Side-chain replacements in a minibinder against a clostridial NAD(FAD)-dependent dehydrogenase

The target was an NAD(FAD)-dependent dehydrogenase from Clostridia, or possibly one domain of it: MKRELTCIICPRGCLLTAEVENGTVTVRGNGCPRGVTYAETECTHPRRTVTSTVRVSNRENTMVSVKTREPVDKADMFKVIERLRAAAVSAPVAIGDIVLADVCGTDIVATKEID

The starting binder was a helical protein of 94 residues: SNEEEEYRIMREFYKGVARGILKDVRQNKNLGERIEILMILLHQLSDFEQFQPGIRRLHAELFAIKDELNAGASESSIKSKLENVIEGILEMIQ

Modelled complex:
């Protein structure tokens, strides 16, 4: 299997080619070793930090930005999004406050303050 | 199809996130945090092959903006550059 990826680890943005055969990932186009690690991870166990917004229940027309504290499996991204759509938090909110606990193996934390 | 529906849902989701970040940037709220969130957003968008050229350009710009903020650049300069990146994201995914 062959995949093309843009490396996002540093400003170079290397265009990577990754081939996966017999559990081995071969990477070309990387400008440094981190590009190899990046491509290997994307081909085997892709993970994503998910960012979204959550309703602030005691403020009119107010949303607070949130993110997963830890990355989740890429396959779980829609599940995280669905949980966040149903959630609400009460002001005041501080950066780092847990908005939802233990969603797909991580807490969801606020990335913005709401008075 | 299932793939077309997932793509549509993802587009609307990412537009919403990008617009929310734009609002925060215009209010000069936590610019460092906004840069980090934008990098997270670009990583999510990197799943789509059609966005790859735009991802490379916007990603490089975000790193440059981050370096400028860390070097003490004015908030108004950083704000303007972040607005351009976010508009670029919205244009890319429309």
């Amino acid at each position: 299997m062959k995949r093309e990826l843009t490396c996002i680890i540093c400003p170079r943005g290397c265009l990577l080619t990754a081939e996966v055969e017999n559990g081995t990932v071969t990477v070309r186009g990387n400008g440094c070793p981190r590009g190899v690690t990046y491509a290997e991870t994307e081909c085997t166990h892709p993970r994503r930090t998910v960012t979204s917004t959550v309703r602030v229940s005691n403020r009119e027309n107010t949303m607070v930005s949130v993110k997963t504290r830890e990355p989740v499996d890429k396959a779980d991204m829609f599940k995280v999004i669905e949980r966040l759509r149903a959630a609400a938090v009460s002001a005041p909110v501080a950066i780092g406050d847990i908005v939802l606990a233990d969603v797909c193996g991580t807490d969801i934390v606020a990335t913005k303050e709401i008075d | 199809s299932n793939e077309e529906e997932e793509y549509r849902i993802m587009r609307e989701f990412y537009k919403g996130v990008a617009r929310g970040i734009l609002k925060d940037v215009r209010q000069n709220k936590n610019l460092g945090e906004r840069i980090e969130i934008l990098m997270i957003l670009l990583h999510q968008l990197s799943d789509f092959e059609q966005f790859q050229p735009g991802i490379r350009r916007l990603h490089a710009e975000l790193f440059a903006i981050k370096d400028e903020l860390n070097a003490g650049a004015s908030e108004s300069s950083i704000k303007s550059k972040l607005e351009n990146v976010i508009e670029g994201i919205l244009e890319m995914i429309q």

The site combined strands, helices and loops. Binder helix 1 lay against target Phe78 and Ile81 and reached target Lys112. Helix 2 crossed target Thr49, Thr51 and Thr111, and its end and the following loop met a charged patch of target Glu42, Arg48 and Lys74. Helix 3 covered the target segment from Thr6 to Gly13.

Every structure and effect reported here rests on a computed prediction of the interface, not on a measurement. Each candidate was made from, and compared with, the best design at that point, called the parent sequence. Replacements always refer to binder residues.

Asp47→Gly/His59→Leu was predicted to impair binding. Binder Asp47, in the loop after helix 2, had formed salt bridges with target Arg48 and Lys74, which glycine hardly reached. On helix 3, leucine still met target Ile8 but lost the histidine's packing against target Cys10 and Pro11 and its hydrogen bond to the Cys10 backbone. This candidate alone could not apportion the loss, and it was set aside.

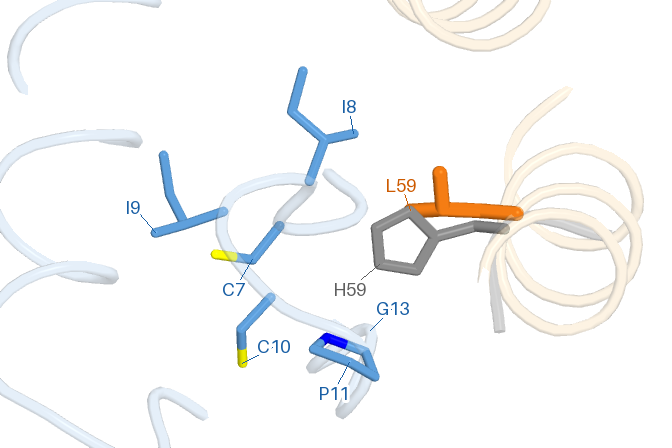
His59→Leu, with the old side chain in gray, the new one in orange and target residues, including Ile8, Cys10 and Pro11, in blue. Here and below, any dashes link polar atoms that lie close in one sampled model; some don't hold up in repeat predictions, and the text doesn't count them.

With Asp47→Gln alone, predicted affinity fell, and the parent sequence was kept. Glutamine rested against target Lys74, but a neutral amide cannot form the aspartate's salt bridges. Binder His43 also lost its hydrogen bond to target Arg48. The negative charge therefore appeared useful beside these basic residues.

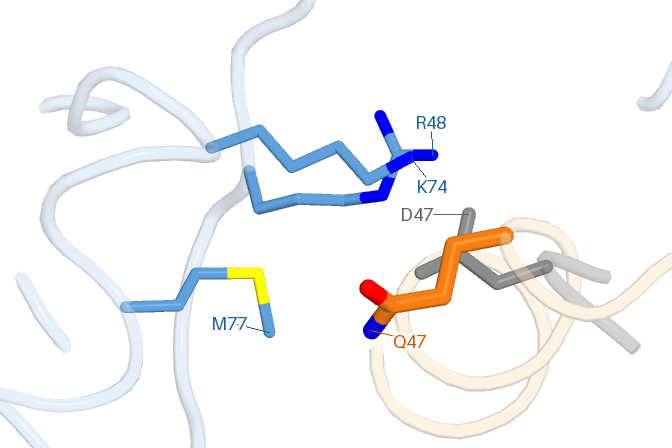
Asp47→Gln with target Arg48, Lys74 and Met77.

Asp47→Trp left predicted binding essentially unchanged and was not adopted. The salt bridges were again absent, but the indole lay against target Lys74 and Met77, and binder Phe13 gained contact with target Leu84 and Arg85. Added nonpolar packing may have offset the lost charge pairing in a way that glutamine could not.

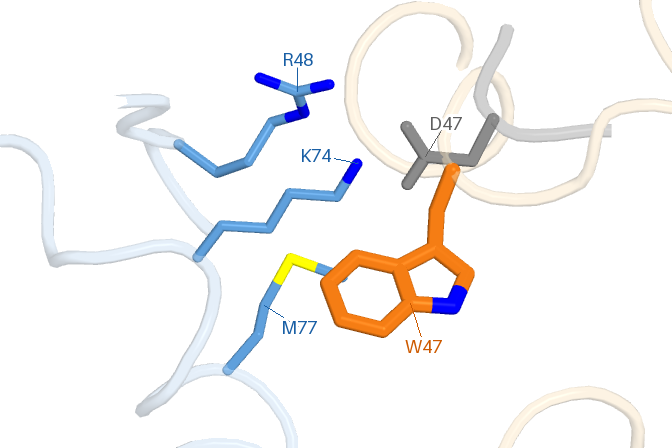
Asp47→Trp with target Arg48, Lys74 and Met77.

His59→Gln had little effect on predicted affinity, so histidine stayed. Glutamine gave up packing against target Cys10 and Pro11, but it remained on target Ile8 and hydrogen-bonded to the target backbone at Cys7 and Cys10. An amide seemed able to stand in for the imidazole as a partner for this loop's main chain.

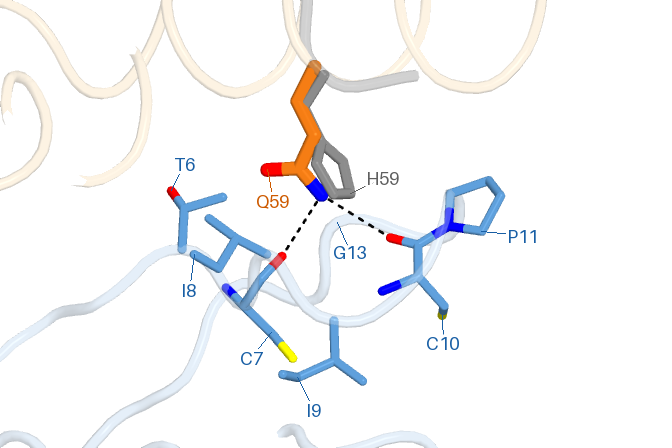
His59→Gln beside target Thr6 to Pro11 and Gly13.

The His43→Trp candidate was expected to be a weaker binder and was dropped. On helix 2, histidine had packed against target Ile8 and Arg48 while hydrogen-bonding to target Glu42 and Arg48. Tryptophan preserved only the packing. Imidazole can both donate and accept hydrogen bonds, whereas the bulkier indole has only a donor, which probably suited this mixed-charge patch less well.

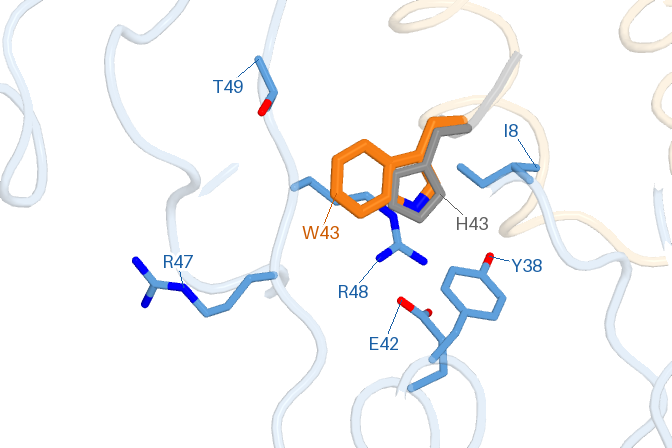
His43→Trp among target Ile8, Tyr38, Glu42 and Arg48.

Predicted binding was about the same after Phe63→Tyr. Either ring, projecting from helix 3, covered target Ile9, Cys10 and Pro11, and the added hydroxyl bonded to the backbone of target Ile9. That bond may only have repaid the cost of taking the hydroxyl out of water. Phenylalanine was retained.

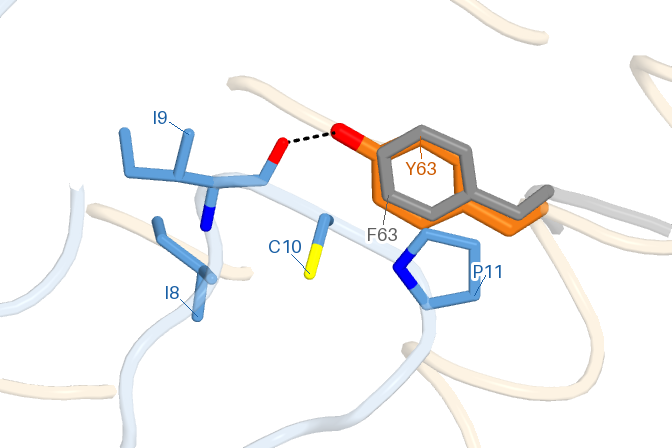
Phe63→Tyr with target Ile8, Ile9, Cys10 and Pro11.

Gln52→Leu made no appreciable difference to predicted affinity and was not carried forward. The glutamine, early in helix 3, had hydrogen-bonded to the side chain and backbone of target Thr6, whereas leucine found no lasting partner. Those bonds apparently contributed little net stability.

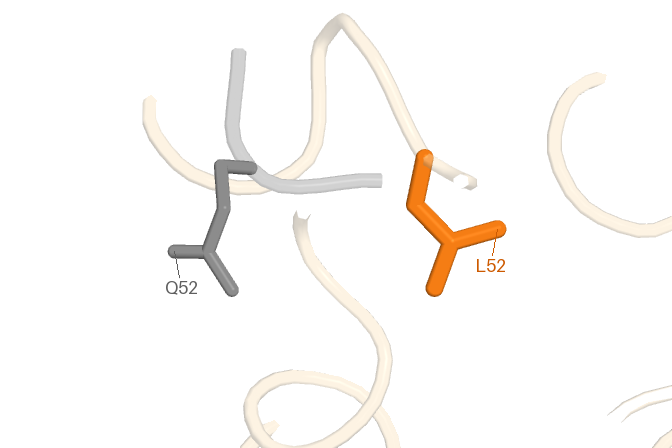
Gln52→Leu, with the old binder overlaid on the new pose and no target residue near enough to be drawn.

Asp24→Gln/His43→Tyr was expected to reduce affinity, and the parent sequence stood. Binder Asp24 had formed a salt bridge with target Lys112, and binder His43 had bonded to target Glu42 and Arg48. The candidate could not be placed reliably on the target, so its contacts offered no explanation and neither replacement could be singled out.

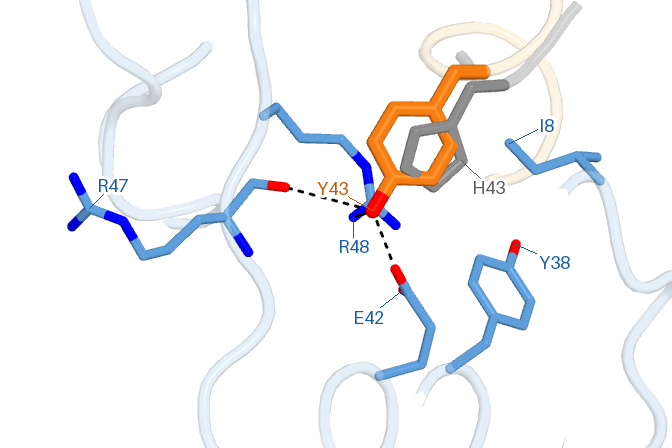
His43→Tyr with target Ile8, Tyr38, Glu42, Arg47 and Arg48.

After Arg34→Trp, predicted affinity stayed roughly level, and arginine was kept. This helix 2 residue exchanged hydrogen bonds to target Ser65 and Thr111 for ring packing against Ser65. Binder Ile9, Phe13 and Val17 gained contacts with target Arg85, Leu84 and Ser52, respectively, which may have helped to balance the loss.

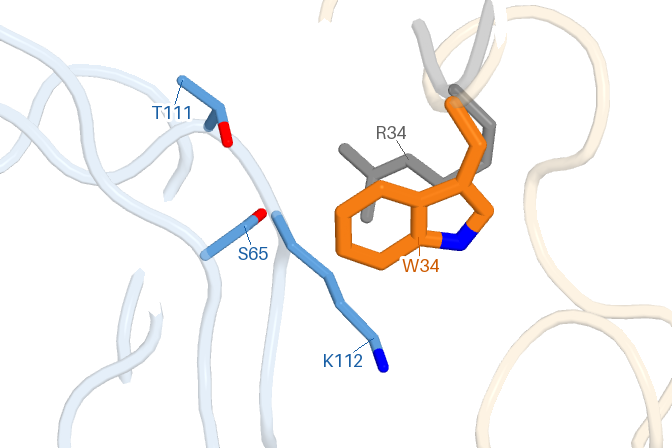
Arg34→Trp with target Ser65, Thr111 and Lys112.

Gln52→Arg was predicted to leave binding much as it was and was not taken up. The longer side chain bonded to the backbone of target Glu4 instead of to target Thr6. Together with the leucine result, this suggested that binder position 52 tolerated quite different chemistries.

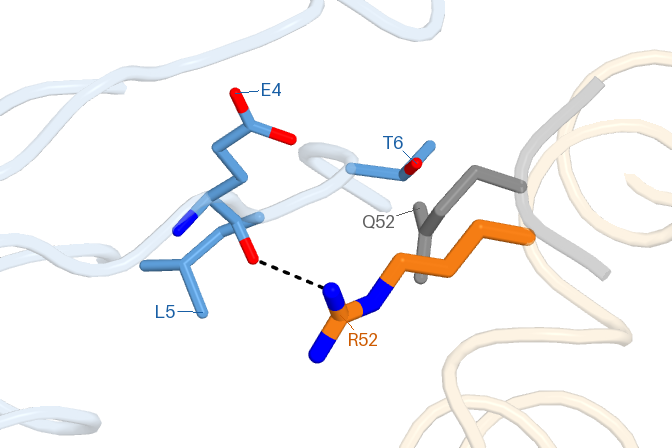
Gln52→Arg with target Glu4, Leu5 and Thr6.

Predicted binding was reduced by Ile37→Tyr/Phe63→Tyr, and the pair was discarded. Binder Ile37 on helix 2 had fitted among target Thr51, Lys67 and Thr111. Tyrosine there touched only Thr111, to which binder Arg34 lost its hydrogen bonds. Binder Tyr63 made the same contacts as when it was tested alone with little effect, so a poor fit of the large ring at position 37 was the likelier cause.

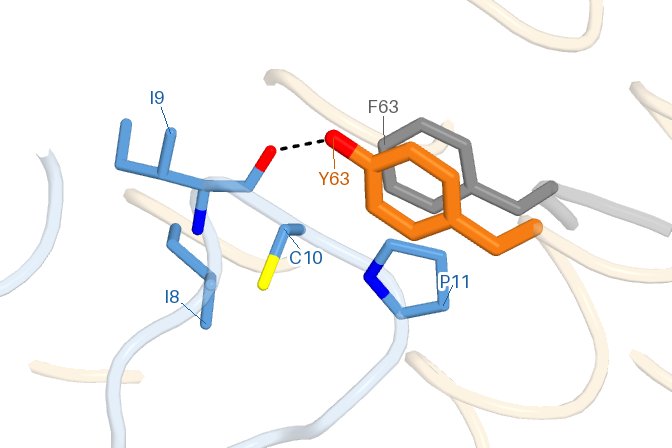
Phe63→Tyr beside target Ile8 to Pro11.

Asp24→Glu was expected to enhance affinity greatly, and this candidate became the parent sequence. The aspartate on helix 1 had formed a salt bridge with target Lys112. Glutamate, longer by one methylene, kept packing against that lysine without the salt bridge and reached target Ser65, hydrogen-bonding to its side chain and backbone. Binder Gln27 gained a hydrogen bond to target Lys112, while binder Val17 and Gln44 settled against target Ser52 and Val50, respectively. Because the charge was the same, the extra reach was the probable source of the gain.

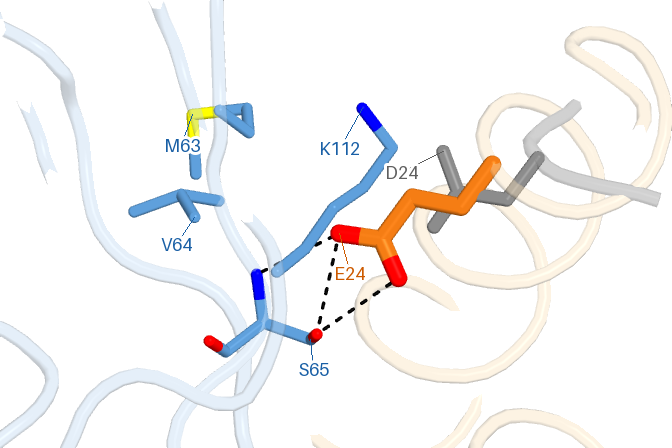
Asp24→Glu with target Met63, Val64, Ser65 and Lys112.

With Arg34→Gln, predicted affinity fell sharply, and the replacement was rejected. Arginine had bonded to the backbone of target Thr111 and lain against target Lys112, whereas glutamine held no stable contact. Binder Glu24 also lost its hold on target Ser65 and paired with Lys112. Since tryptophan had been tolerated, albeit before Glu24 was present, position 34 may have needed a side chain large enough to reach the target more than it needed a charge.

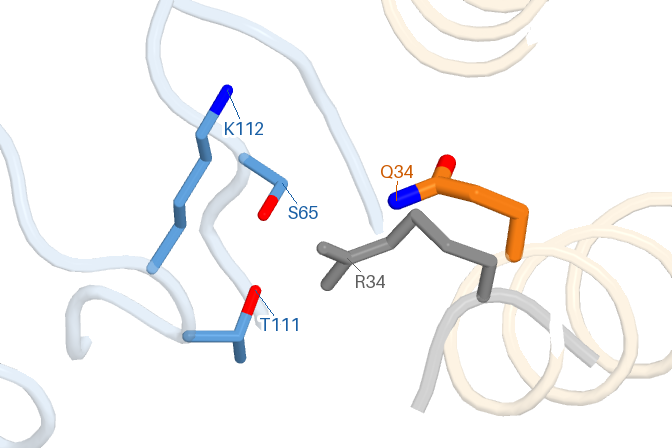
Arg34→Gln with target Ser65, Thr111 and Lys112.

The His43→Met/His59→Tyr candidate was expected to be a much weaker binder and was not kept. Methionine preserved packing against target Ile8 and Arg48 but lost the hydrogen bonds to target Glu42 and Arg48. Tyrosine stayed on Ile8 without the bond that binder His59 made to its backbone in this parent sequence. Packing alone seemed a poor substitute for these polar contacts, although the two effects were not separated.

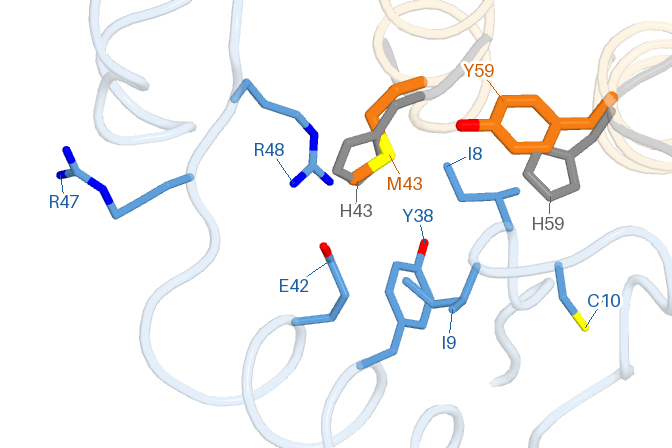
His43→Met/His59→Tyr with target residues including Ile8, Cys10, Glu42 and Arg48.

Asn30→Phe/His59→Gly was predicted to impair binding severely, leaving the parent sequence in place. Binder Asn30, in the loop after helix 1, had only grazed target Ile95 and Glu113, and phenylalanine made no persistent contact. Glycine removed both the packing and the backbone hydrogen bond at target Ile8, and it may also have destabilized helix 3. Binder Gln27 lost its bond to target Lys112 as well, so either replacement could have contributed.

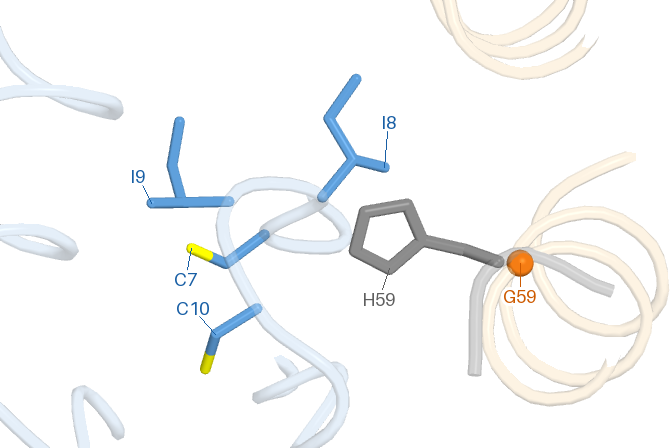
His59→Gly with target Cys7, Ile8, Ile9 and Cys10.

Predicted affinity rose with Glu33→Met/His59→Asn, and both replacements entered the parent sequence. On helix 2, the glutamate had scarcely reached target Thr111, whereas methionine packed against it. Asparagine preserved the histidine's packing and backbone hydrogen bond at target Ile8, and binder Arg34 gained a bond to target Ser65. The new nonpolar contact was a plausible cause, but neither replacement was tested alone.

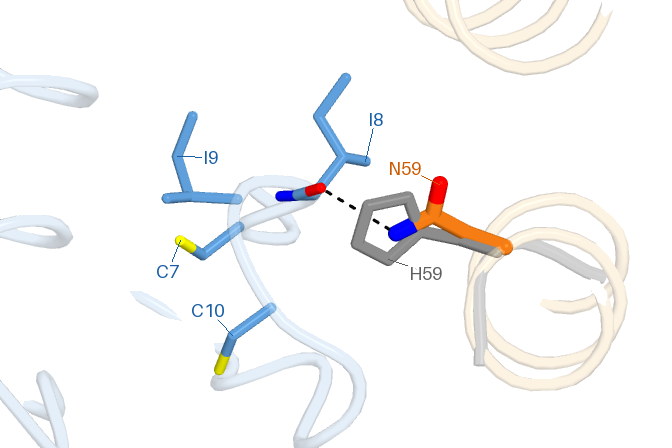
His59→Asn with target Cys7, Ile8, Ile9 and Cys10.

Ile21→Val was expected to reduce affinity, so isoleucine remained. This helix 1 residue had made only marginal contact with target Thr53, and the shorter valine made none that persisted. Binder Leu41 also lost its packing against target Thr51. The direct contacts explained little, although the extra carbon may have supported neighboring side chains over this strand.

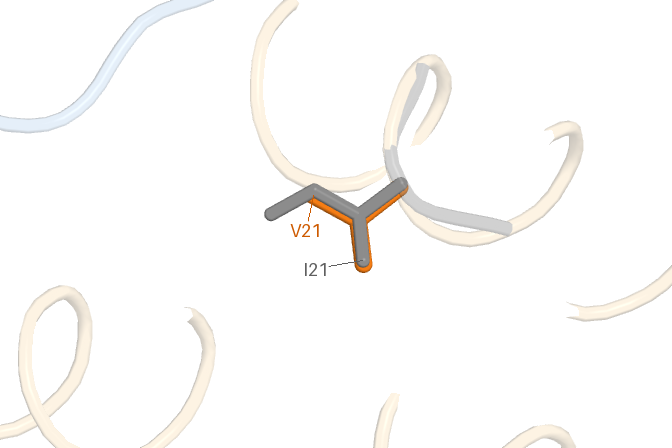
Ile21→Val, with no target residue near enough to be drawn.

Asn28→Met was predicted to improve binding and was carried forward. In the loop after helix 1, asparagine had no consistent target partner, whereas methionine lay against target Lys112, whose hydrocarbon stem can accommodate a flexible nonpolar neighbor. Contacts also shifted along helix 1: binder Phe13 and Tyr14 engaged target Phe78, and Tyr14 met target Met77, while some others were lost, including the bond from binder Glu24 to the target Ser65 backbone. The gain may have reflected both the new packing and this adjustment.

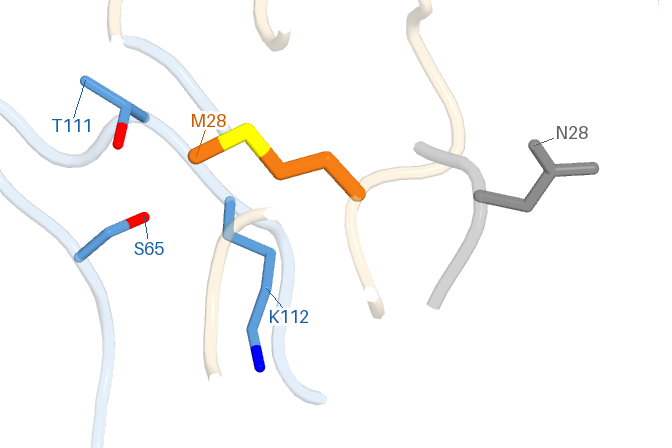
Asn28→Met with target Ser65, Thr111 and Lys112, the old binder overlaid on the new pose.

The best design overall carried Asp24→Glu/Asn28→Met/Glu33→Met/His59→Asn: SNEEEEYRIMREFYKGVARGILKEVRQMKNLGMRIEILMILLHQLSDFEQFQPGIRRLNAELFAIKDELNAGASESSIKSKLENVIEGILEMIQ

It was expected to be a far stronger binder than the starting design, and its interface was predicted with confidence.

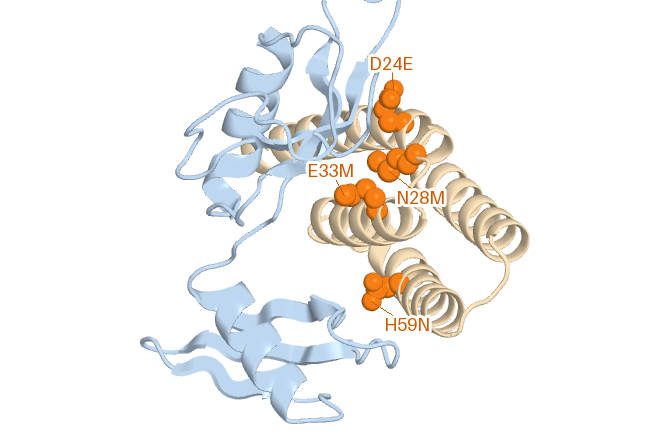
The whole final complex, with the target in pale blue, the binder in pale orange and the side chains that differ from the start as orange spheres.

Taken together, the predictions favored long side chains facing target Ser65, Thr111 and Lys112. Glutamate at binder position 24 gave the clearest gain, and in the final model it lay against target Met63 and Ser65 and formed a salt bridge with Lys112. Methionine was favored at binder position 28, and also at 33 when introduced with Asn59. A large residue appeared preferable at position 34, although Arg34 was not among the final model's main contacts.

At the charged patch, the predictions favored binder His43 for its hydrogen bonds to target Glu42 and Arg48, and binder Asp47 for its salt bridges to target Arg48 and Lys74, with tryptophan a comparable alternative at 47. Binder position 59 was best served by histidine or an amide able to bond to the backbone of the loop around target Ile8. Nonpolar support came from binder Met10, Phe13, Tyr14 and Val17 around target Phe78 and Ile81, from binder Ile21, Ile37 and Ile40 over target Thr51, and from an aromatic ring at binder position 63 over target Ile9 to Pro11. Of these, only positions 21, 37 and 63 were varied. Binder position 52 showed no clear preference.

The predictions disfavored shortening binder Ile21 to valine, placing glutamine at 34 or 47, and exchanging the hydrogen bonds of His43 for packing alone. On the less direct evidence of paired replacements, they also disfavored tyrosine at binder position 37 and leucine, tyrosine or glycine at 59.